# Step-by-step mutations in an antibody Fv against a plasmid stabilization protein

The target is a plasmid stabilization protein from the Parcubacteria group.

Target sequence: MNVQYREKALAQLLKLSLTERKRILDKIDFFAEQEQPLDFAKRLTGHESYRFRIGNYRAIFDIEEGEIVVLLVVKREGAYRNL

Starting antibody, VH and VL: VH: QVQLVQSGAEVKKPGSSVKVSCKASGYKFTSNPNHWVRQAPGQGLEWIGYIRSKFLLYEYNQKFKDKATITADESTNTAYMELSSLRSEDTAVYYCARLRNRRSYWGQGTLVTVSS VL: DIQMTQSPSTLSASVGDRVTITCSASSSSERYHWYQQKPGKAPKLLIYTKQPESSGVPARFSGSGSGTEFTLTISSLQPDDFATYYCHQRTFFPLTFGQGTKVEVK

Backbone model:
């Protein structure tokens, strides 16, 4: 499954260290290439979006036209505030 | 379909440079890792480096750090690798590749021959 | 750098044979891959990590092992399987390949 990144998610990733940025991107790629990527995700309570858990980070995403669209990449304490 | 198409073979003199292109279709090149691998005649595979330019991620094998420069052009969905100060030891087939987890896609290879 | 050493360097086999290729790494990694390459062609991924399943790969190909030792097995060699095989690691930079194992017709 292809992955796209919205401008806000891109900006959040670019603020991270190179090591964390690479780790998060590699993990999202790993999930996206599984037979059923949503098996690795949870739906946000009261929202249509999903999340991947990546260590202390969350990648918030939607499914649009069969693609994963990453909206946010945030630490777990703030995951829901920016929707 | 994901496809990588490389520029044609090159014959170069020692001391010159060469720039190999790799055009991607079926995905956005700058959002994905782009790897370069070489294979000298009768030899194994050597990783040169990679770029994921949208995210400012890159890494070079120390062996090629002063030899190769990897760039990408989003407008043409094309990656480039430039080899400088060519020597006969740089004669090889050069591959571009998308080396993702369970799927990898390779260009057809570009033979660079360095001879006097 | 993680050095990867394949054994044997060349292997002569007949159609129907069980073929085993080993790869020894200088440091432990949990993620090893296997590539197949035919003359004049780019490498093709056979085994992703220790998992035998890659899209479009025949079931006769399997990977196993742990720590520093990994094995590619072809359970019954077919005519299409005469090629050179490389082990590969992508866990640590620089990415490295084994020196290759050429499987030839006996």
């Amino acid at each position: 499954m292809n992955v796209q990144y919205r401008e806000k998610a891109l900006a959040q990733l670019l603020k991270l260290s190179l090591t964390e940025r690479k780790r998060i991107l590699d993990k999202i790629d790993f999930f996206a290439e599984q037979e059923q990527p949503l098996d690795f995700a949870k739906r946000l309570t009261g929202h249509e979006s999903y999340r991947f858990r990546i260590g202390n980070y969350r990648a918030i995403f939607d499914i649009e036209e069969g693609e994963i669209v990453v909206l946010l990449v945030v630490k777990r304490e703030g995951a829901y505030r920016n929707l | 379909q994901v496809q990588l198409v490389q520029s044609g073979a090159e014959v170069k003199k020692p001391g010159s440079s060469v720039k190999v292109s790799c055009k991607a279709s079926g995905y956005k090149f700058t959002s994905n890792p782009n790897h370069w691998v070489r294979q000298a005649p009768g030899q194994g595979l050597e990783w040169i480096g990679y770029i994921r330019s949208k995210f400012l991620l890159y890494e070079y094998n120390q062996k090629f750090k002063d030899k190769a420069t990897i760039t990408a052009d989003e407008s043409t969905n094309t990656a480039y690798m430039e080899l400088s100060s060519l020597r006969s030891e740089d004669t090889a087939v050069y591959y571009c590749a998308r080396l993702r987890n369970r799927r990898s896609y390779w260009g057809q290879g570009t033979l660079v021959t360095v001879s006097s | 750098d993680i050095q990867m050493t394949q054994s044997p360097s060349t292997l002569s086999a007949s159609v129907g044979d069980r073929v085993t290729i080993t790869c020894s790494a200088s440091s432990s990694s949990e993620r090893y891959h296997w590539y197949q390459q035919k003359p004049g062609k780019a490498p093709k991924l056979l085994i992703y990590t220790k998992q035998p399943e890659s899209s479009g790969v025949p079931a006769r190909f399997s990977g196993s092992g742990s720590g520093t030792e990994f094995t590619l097995t072809i359970s019954s060699l077919q005519p299409d399987d005469f090629a050179t095989y490389y082990c590969h690691q992508r866990t640590f930079f620089p990415l490295t390949f084994g020196q290759g194992t050429k499987v030839e017709v006996k």

Every structure and every change in affinity described here is a prediction from modelled complexes of target and binder; nothing has been measured.

Step 1. The first mutation is VH Tyr50 to Phe, in CDR-H2 (residues are numbered sequentially along each chain). Predicted affinity falls sharply, so Tyr50 stays. In the starting design, Tyr50 only just reaches the target's Lys22. The variant yields no pose reliable enough to compare, so the contacts cannot explain the fall. The one chemical difference is that Phe lacks the hydroxyl of Tyr, which suggests that this small polar group matters, whether at the interface or within the antibody.

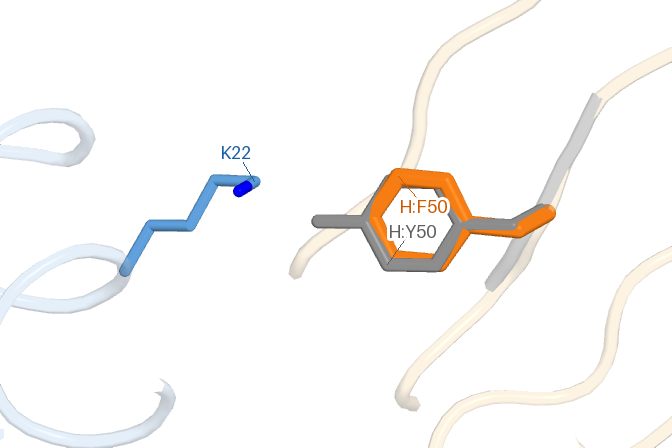
VH Tyr50 to Phe near target Lys22, with the old side chain in gray, the new one in orange and the target in blue. Throughout, dashed lines are the polar contacts of just the one model drawn; some don't hold up in repeat predictions, and the text doesn't count them.

Step 2. Next comes VL Phe92 to Ala, in CDR-L3. Predicted affinity rises, and Ala92 is carried forward as part of the best design so far. Neither the large aromatic Phe nor the small Ala makes a steady contact with the target. The one recorded gain is elsewhere: VH Asn101, in CDR-H3, now packs against the target's Glu33. The benefit may therefore be indirect, with the smaller side chain letting nearby parts of the antibody settle differently, but the contacts do not establish this.

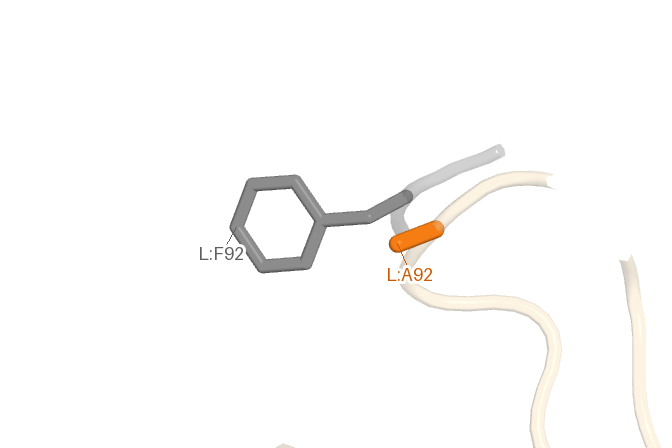
VL Phe92 to Ala, where no target residue lies close enough to be drawn.

Step 3. VH Asn101 to Gln lengthens a CDR-H3 side chain while keeping its amide group. Predicted affinity hardly changes, and Asn101 is retained. Asn101 holds the target's Glu33 through a backbone hydrogen bond, a side-chain hydrogen bond and packing. Gln101 gives up all of these and packs against the target's Phe30 instead. The new packing may roughly compensate for the lost hydrogen bonds.

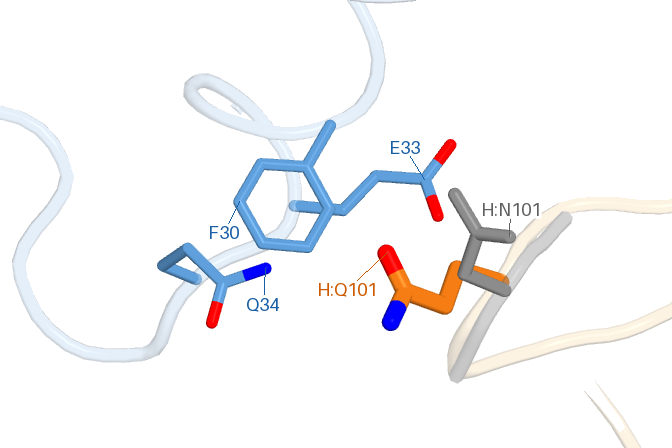
VH Asn101 to Gln beside target Phe30, Glu33 and Gln34.

Step 4. VH Leu57 to Gln places a polar side chain in CDR-H2. The result is a large drop in predicted affinity, and Leu57 remains. In the best design so far, Leu57 packs against the target's Arg21 and Lys22. No trustworthy pose is available for Gln57, so its contacts are unknown. Gln is similar in size to Leu but polar, so the loss of a nonpolar side chain is a plausible cause.

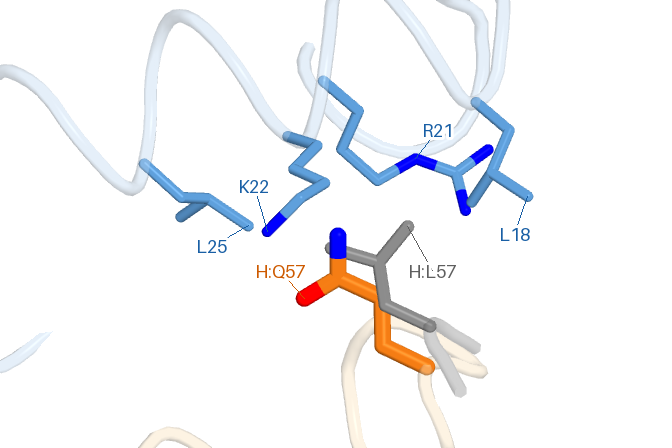
VH Leu57 to Gln near target Leu18, Arg21, Lys22 and Leu25.

Step 5. The same position is mutated again, this time VH Leu57 to Ile, which keeps it nonpolar but changes its shape. Predicted affinity rises, and Ile57 joins the best design so far. Ile57 itself touches less, keeping Lys22 but losing Arg21, and VL Phe93 also lets go of Lys22. In exchange, VH Glu59 now packs against Lys22 and forms a salt bridge with it. That pairing of opposite charges may outweigh the lost packing.

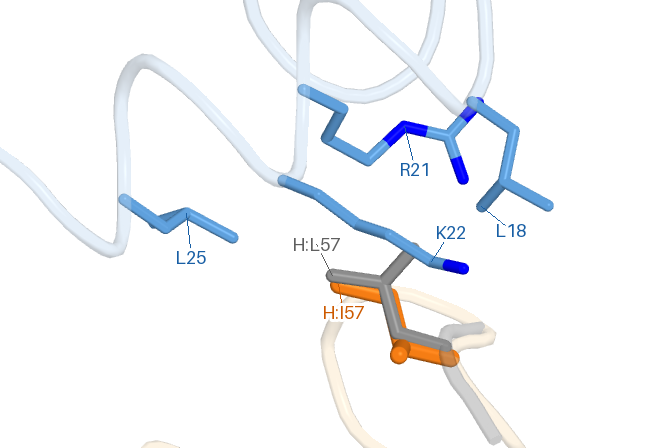
VH Leu57 to Ile near target Leu18, Arg21, Lys22 and Leu25.

Step 6. VH Phe55 to Tyr adds a single hydroxyl to an aromatic ring in CDR-H2. Predicted affinity falls by a wide margin, and Phe55 is kept. Phe55 packs against the target's Tyr5, Leu10, Leu13 and Leu25, while its backbone hydrogen-bonds to Arg21. Tyr55 preserves all of this except the contact with Leu13. One lost contact seems little for so large a fall; the added polar group may be poorly suited to a surface rich in leucine.

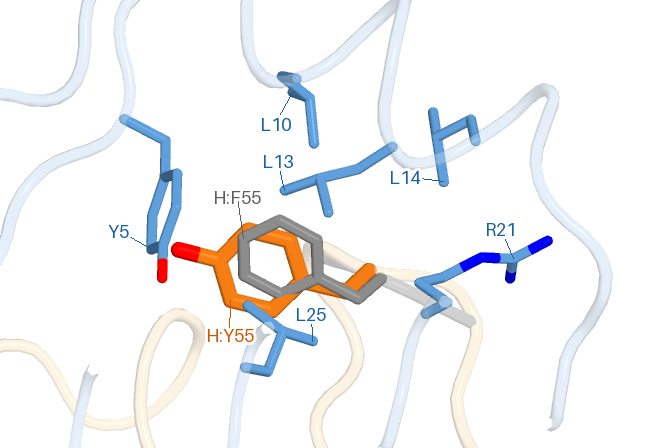
VH Phe55 to Tyr among target Tyr5, Leu10, Leu13, Leu14, Arg21 and Leu25.

Step 7. VH Gly26 to Ala adds one methyl group in CDR-H1. Predicted affinity is essentially unchanged, and Gly26 stays in place. Gly26 makes only marginal contact with the target's Asn2, and Ala26 makes no steady contact at all. With so little at stake here, a small addition would be expected to matter little.

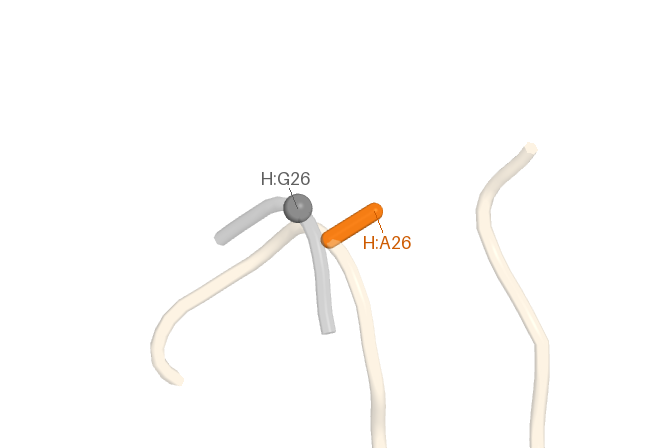
VH Gly26 to Ala, with no target residue close enough to be drawn.

Step 8. VH Ser31 to Gln puts a longer polar side chain in CDR-H1. Predicted affinity rises, and Gln31 enters the best design so far. Ser31 has no steady contact with the target, whereas the Gln31 side chain hydrogen-bonds to the backbone of Tyr5 and packs against that residue. In CDR-H3, the VH Arg100 side chain gains a hydrogen bond to the backbone of Met1, while VH Arg102 loses its backbone hydrogen bond to Glu33. The extra length of Gln probably helps it reach the target.

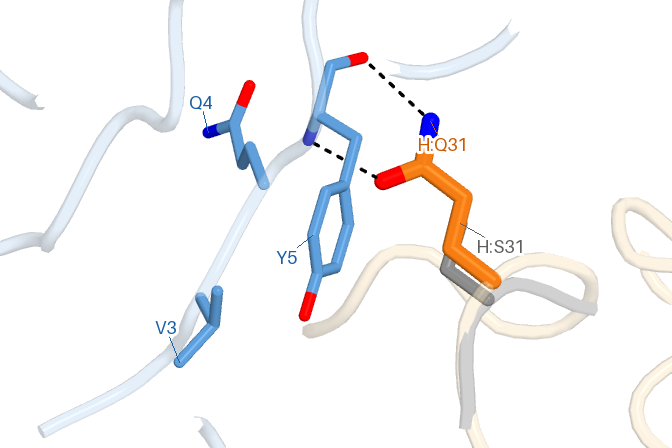
VH Ser31 to Gln beside target Val3, Gln4 and Tyr5.

Step 9. VH Lys28 to Met removes a positive charge from CDR-H1. It leaves predicted affinity about where it was, and Lys28 is retained. Both side chains pack against the target's Gln4. Since Gln4 is uncharged, the charge on Lys28 may contribute little, leaving the two long side chains roughly interchangeable.

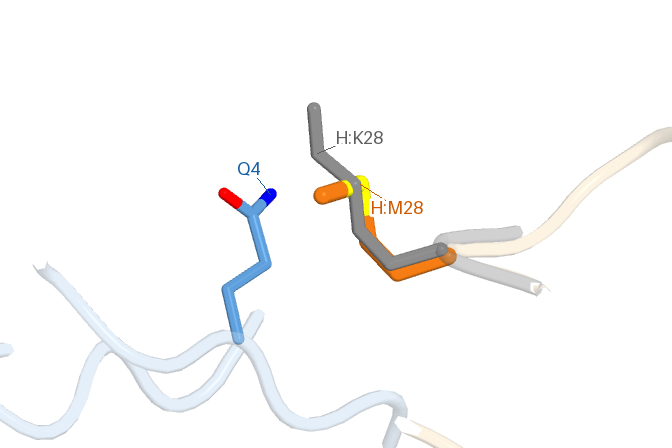
VH Lys28 to Met beside target Gln4.

Step 10. VH Ile57 to Asp replaces a nonpolar side chain in CDR-H2 with a negatively charged one. Predicted affinity drops steeply, so Ile57 stays. On contacts alone this is surprising: Asp57 forms a salt bridge with Lys22, the VH Tyr50 side chain gains a hydrogen bond to Lys22, and the VH Tyr58 backbone gains another. The listed contacts do not explain the fall. Perhaps the added polar interactions fail to repay the loss of a nonpolar side chain.

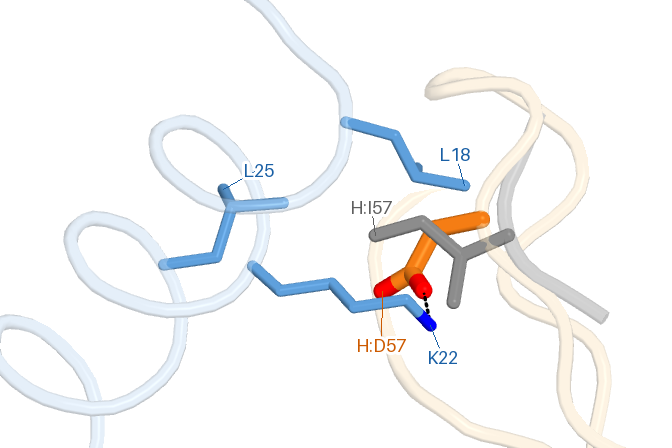
VH Ile57 to Asp near target Leu18, Lys22 and Leu25.

Step 11. VH Gly26 to Gln tries a much larger, polar side chain in CDR-H1. Predicted affinity again stays level, and Gly26 remains. The slight contact with Asn2 disappears, and Gln26 finds no steady partner on the target. The position appears to sit too far from the target for its side chain to count for much.

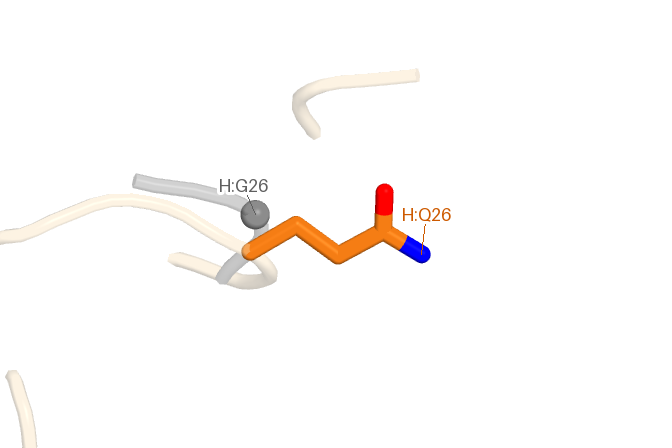
VH Gly26 to Gln, with no target residue close enough to be drawn.

Step 12. VH Gln31 to Lys exchanges a neutral polar side chain in CDR-H1 for a positively charged one. Predicted affinity falls heavily, and Gln31 is kept. Gln31 hydrogen-bonds to the backbone of Tyr5 and packs against it; Lys31 retains only a faint contact with that residue. Losing those interactions probably accounts for at least part of the fall.

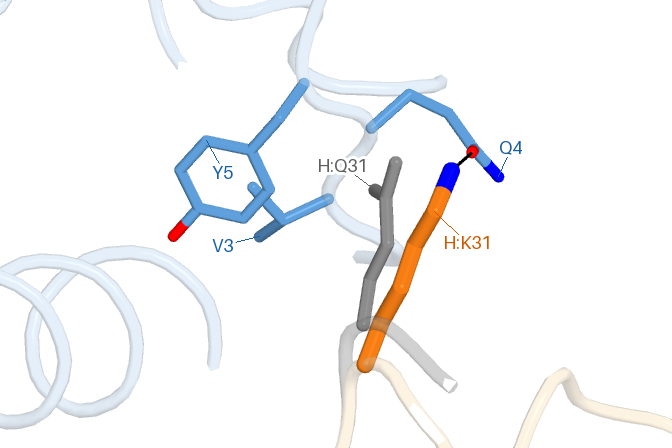
VH Gln31 to Lys beside target Val3, Gln4 and Tyr5.

Step 13. VH Arg52 to Met removes a positive charge from CDR-H2. The predicted affinity is far lower, and Arg52 stays. Arg52 packs against the target's Leu25 and forms a salt bridge with Asp29, but Met52 has no steady contact. VH Arg100 now pairs with Asp29 instead, giving up its hydrogen bond to the Met1 backbone and both its packing and its salt bridge with Glu33. Uncharged Met cannot pair with Asp29, and the shift of Arg100 seems not to make up for that.

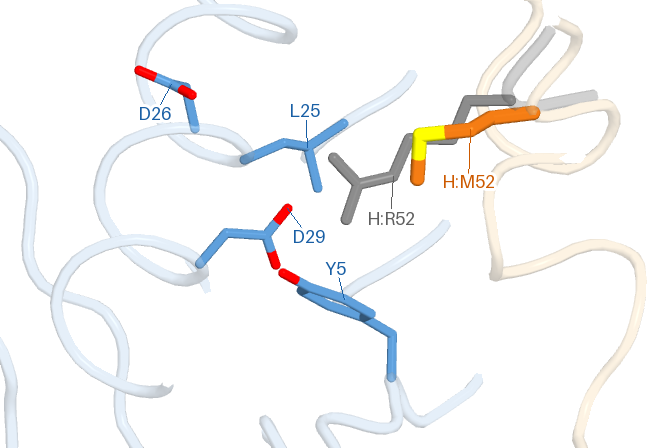
VH Arg52 to Met near target Tyr5, Leu25, Asp26 and Asp29.

Step 14. VH Ile57 to Glu offers a longer acidic side chain than Asp at the same CDR-H2 position. Predicted affinity again falls by a large margin, and Ile57 remains. Both Ile57 and Glu57 pack against Lys22, so the contacts do not reveal the cause. As with Gln and Asp, a polar group replaces a nonpolar one, which may be the common problem.

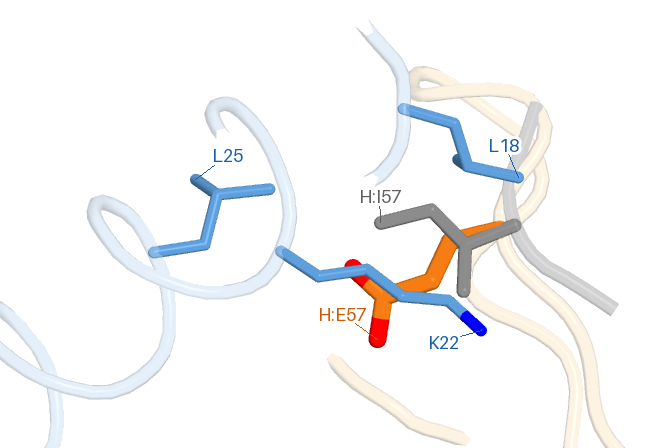
VH Ile57 to Glu near target Leu18, Lys22 and Leu25.

Step 15. VH Phe55 to Val keeps this CDR-H2 position nonpolar but makes the side chain much smaller. Predicted affinity falls clearly, and Phe55 is retained. Val55 keeps its packing on Leu25 and the backbone hydrogen bond to Arg21, but loses Tyr5, Leu10 and Leu13. Two backbone hydrogen bonds appear elsewhere, from VH Gly26 to Asn2 and from VH Arg102 to Glu33, without making good the loss. Val is probably too small to cover the surface that Phe does.

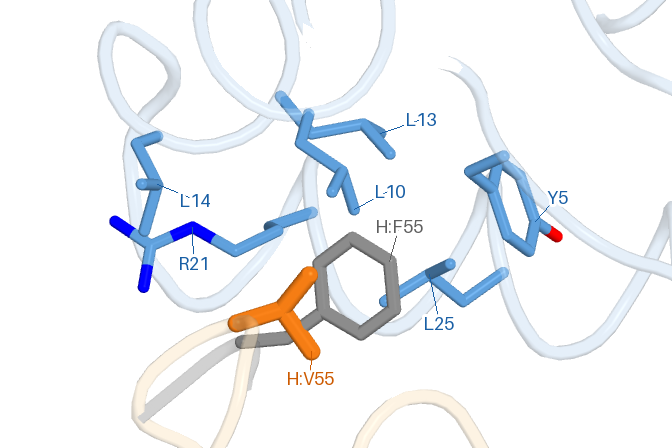
VH Phe55 to Val among target Tyr5, Leu10, Leu13, Leu14, Arg21 and Leu25.

Step 16. VH Phe55 to Ile tries a larger nonpolar side chain, still without an aromatic ring. Predicted affinity falls sharply, and Phe55 stays. Ile55 holds Leu10, Leu13, Leu25 and the backbone hydrogen bond to Arg21, and also packs against Arg21, but it loses Tyr5. Elsewhere, VH Ile57 gains packing on Arg21, while VH Arg102 loses a salt bridge with Glu35. The missing aromatic ring may matter here, though the lost salt bridge could also contribute.

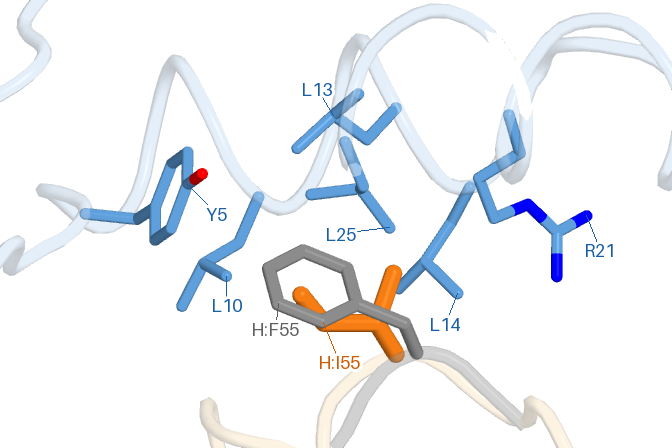
VH Phe55 to Ile among target Tyr5, Leu10, Leu13, Leu14, Arg21 and Leu25.

The overall best design therefore carries three mutations: VL Phe92 to Ala, VH Leu57 to Ile and VH Ser31 to Gln. Its predicted affinity is far higher than that of the starting design.

Final antibody, VH and VL: VH: QVQLVQSGAEVKKPGSSVKVSCKASGYKFTQNPNHWVRQAPGQGLEWIGYIRSKFLIYEYNQKFKDKATITADESTNTAYMELSSLRSEDTAVYYCARLRNRRSYWGQGTLVTVSS VL: DIQMTQSPSTLSASVGDRVTITCSASSSSERYHWYQQKPGKAPKLLIYTKQPESSGVPARFSGSGSGTEFTLTISSLQPDDFATYYCHQRTAFPLTFGQGTKVEVK

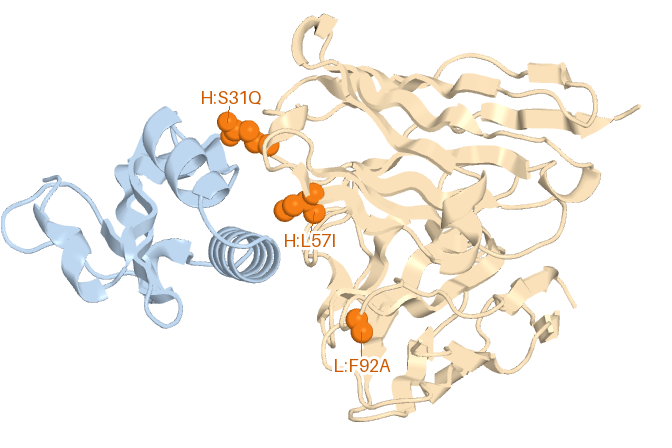
The whole final complex, with the target in pale blue, the binder in pale orange and the side chains that differ from the start as orange spheres.

## What this target favors in a binder

The predictions favor a binder that rests mainly on VH. At its center, position 55 calls for Phe: it covers Tyr5, Leu10, Leu13 and Leu25 together, and an added hydroxyl, a smaller side chain or a nonaromatic one all lower predicted affinity. Position 57, near Lys22, favors a nonpolar side chain, with Ile ahead of Leu. Gln, Asp and Glu are best avoided there, even though an acid might seem a natural partner for Lys22; VH Glu59 already fills that role in the final model.

Position 52 favors Arg, which pairs with Asp29, although Met is the only alternative tried. Position 31 favors Gln, which reaches Tyr5, while Lys is to be avoided. Tyr50 is worth keeping, though why Phe fails there is unresolved. In VL, Ala is preferred to Phe at position 92, again without a clear reason from the contacts.

VH positions 26, 28 and 101 tolerate the changes tried, so they offer room for adjustment but little sign of gain. In CDR-H3, VH Arg100 and Arg102 form salt bridges with Glu33 and Glu35 in the final model. That suggests positive charge suits this acidic edge, but neither residue was mutated, so their importance remains an inference.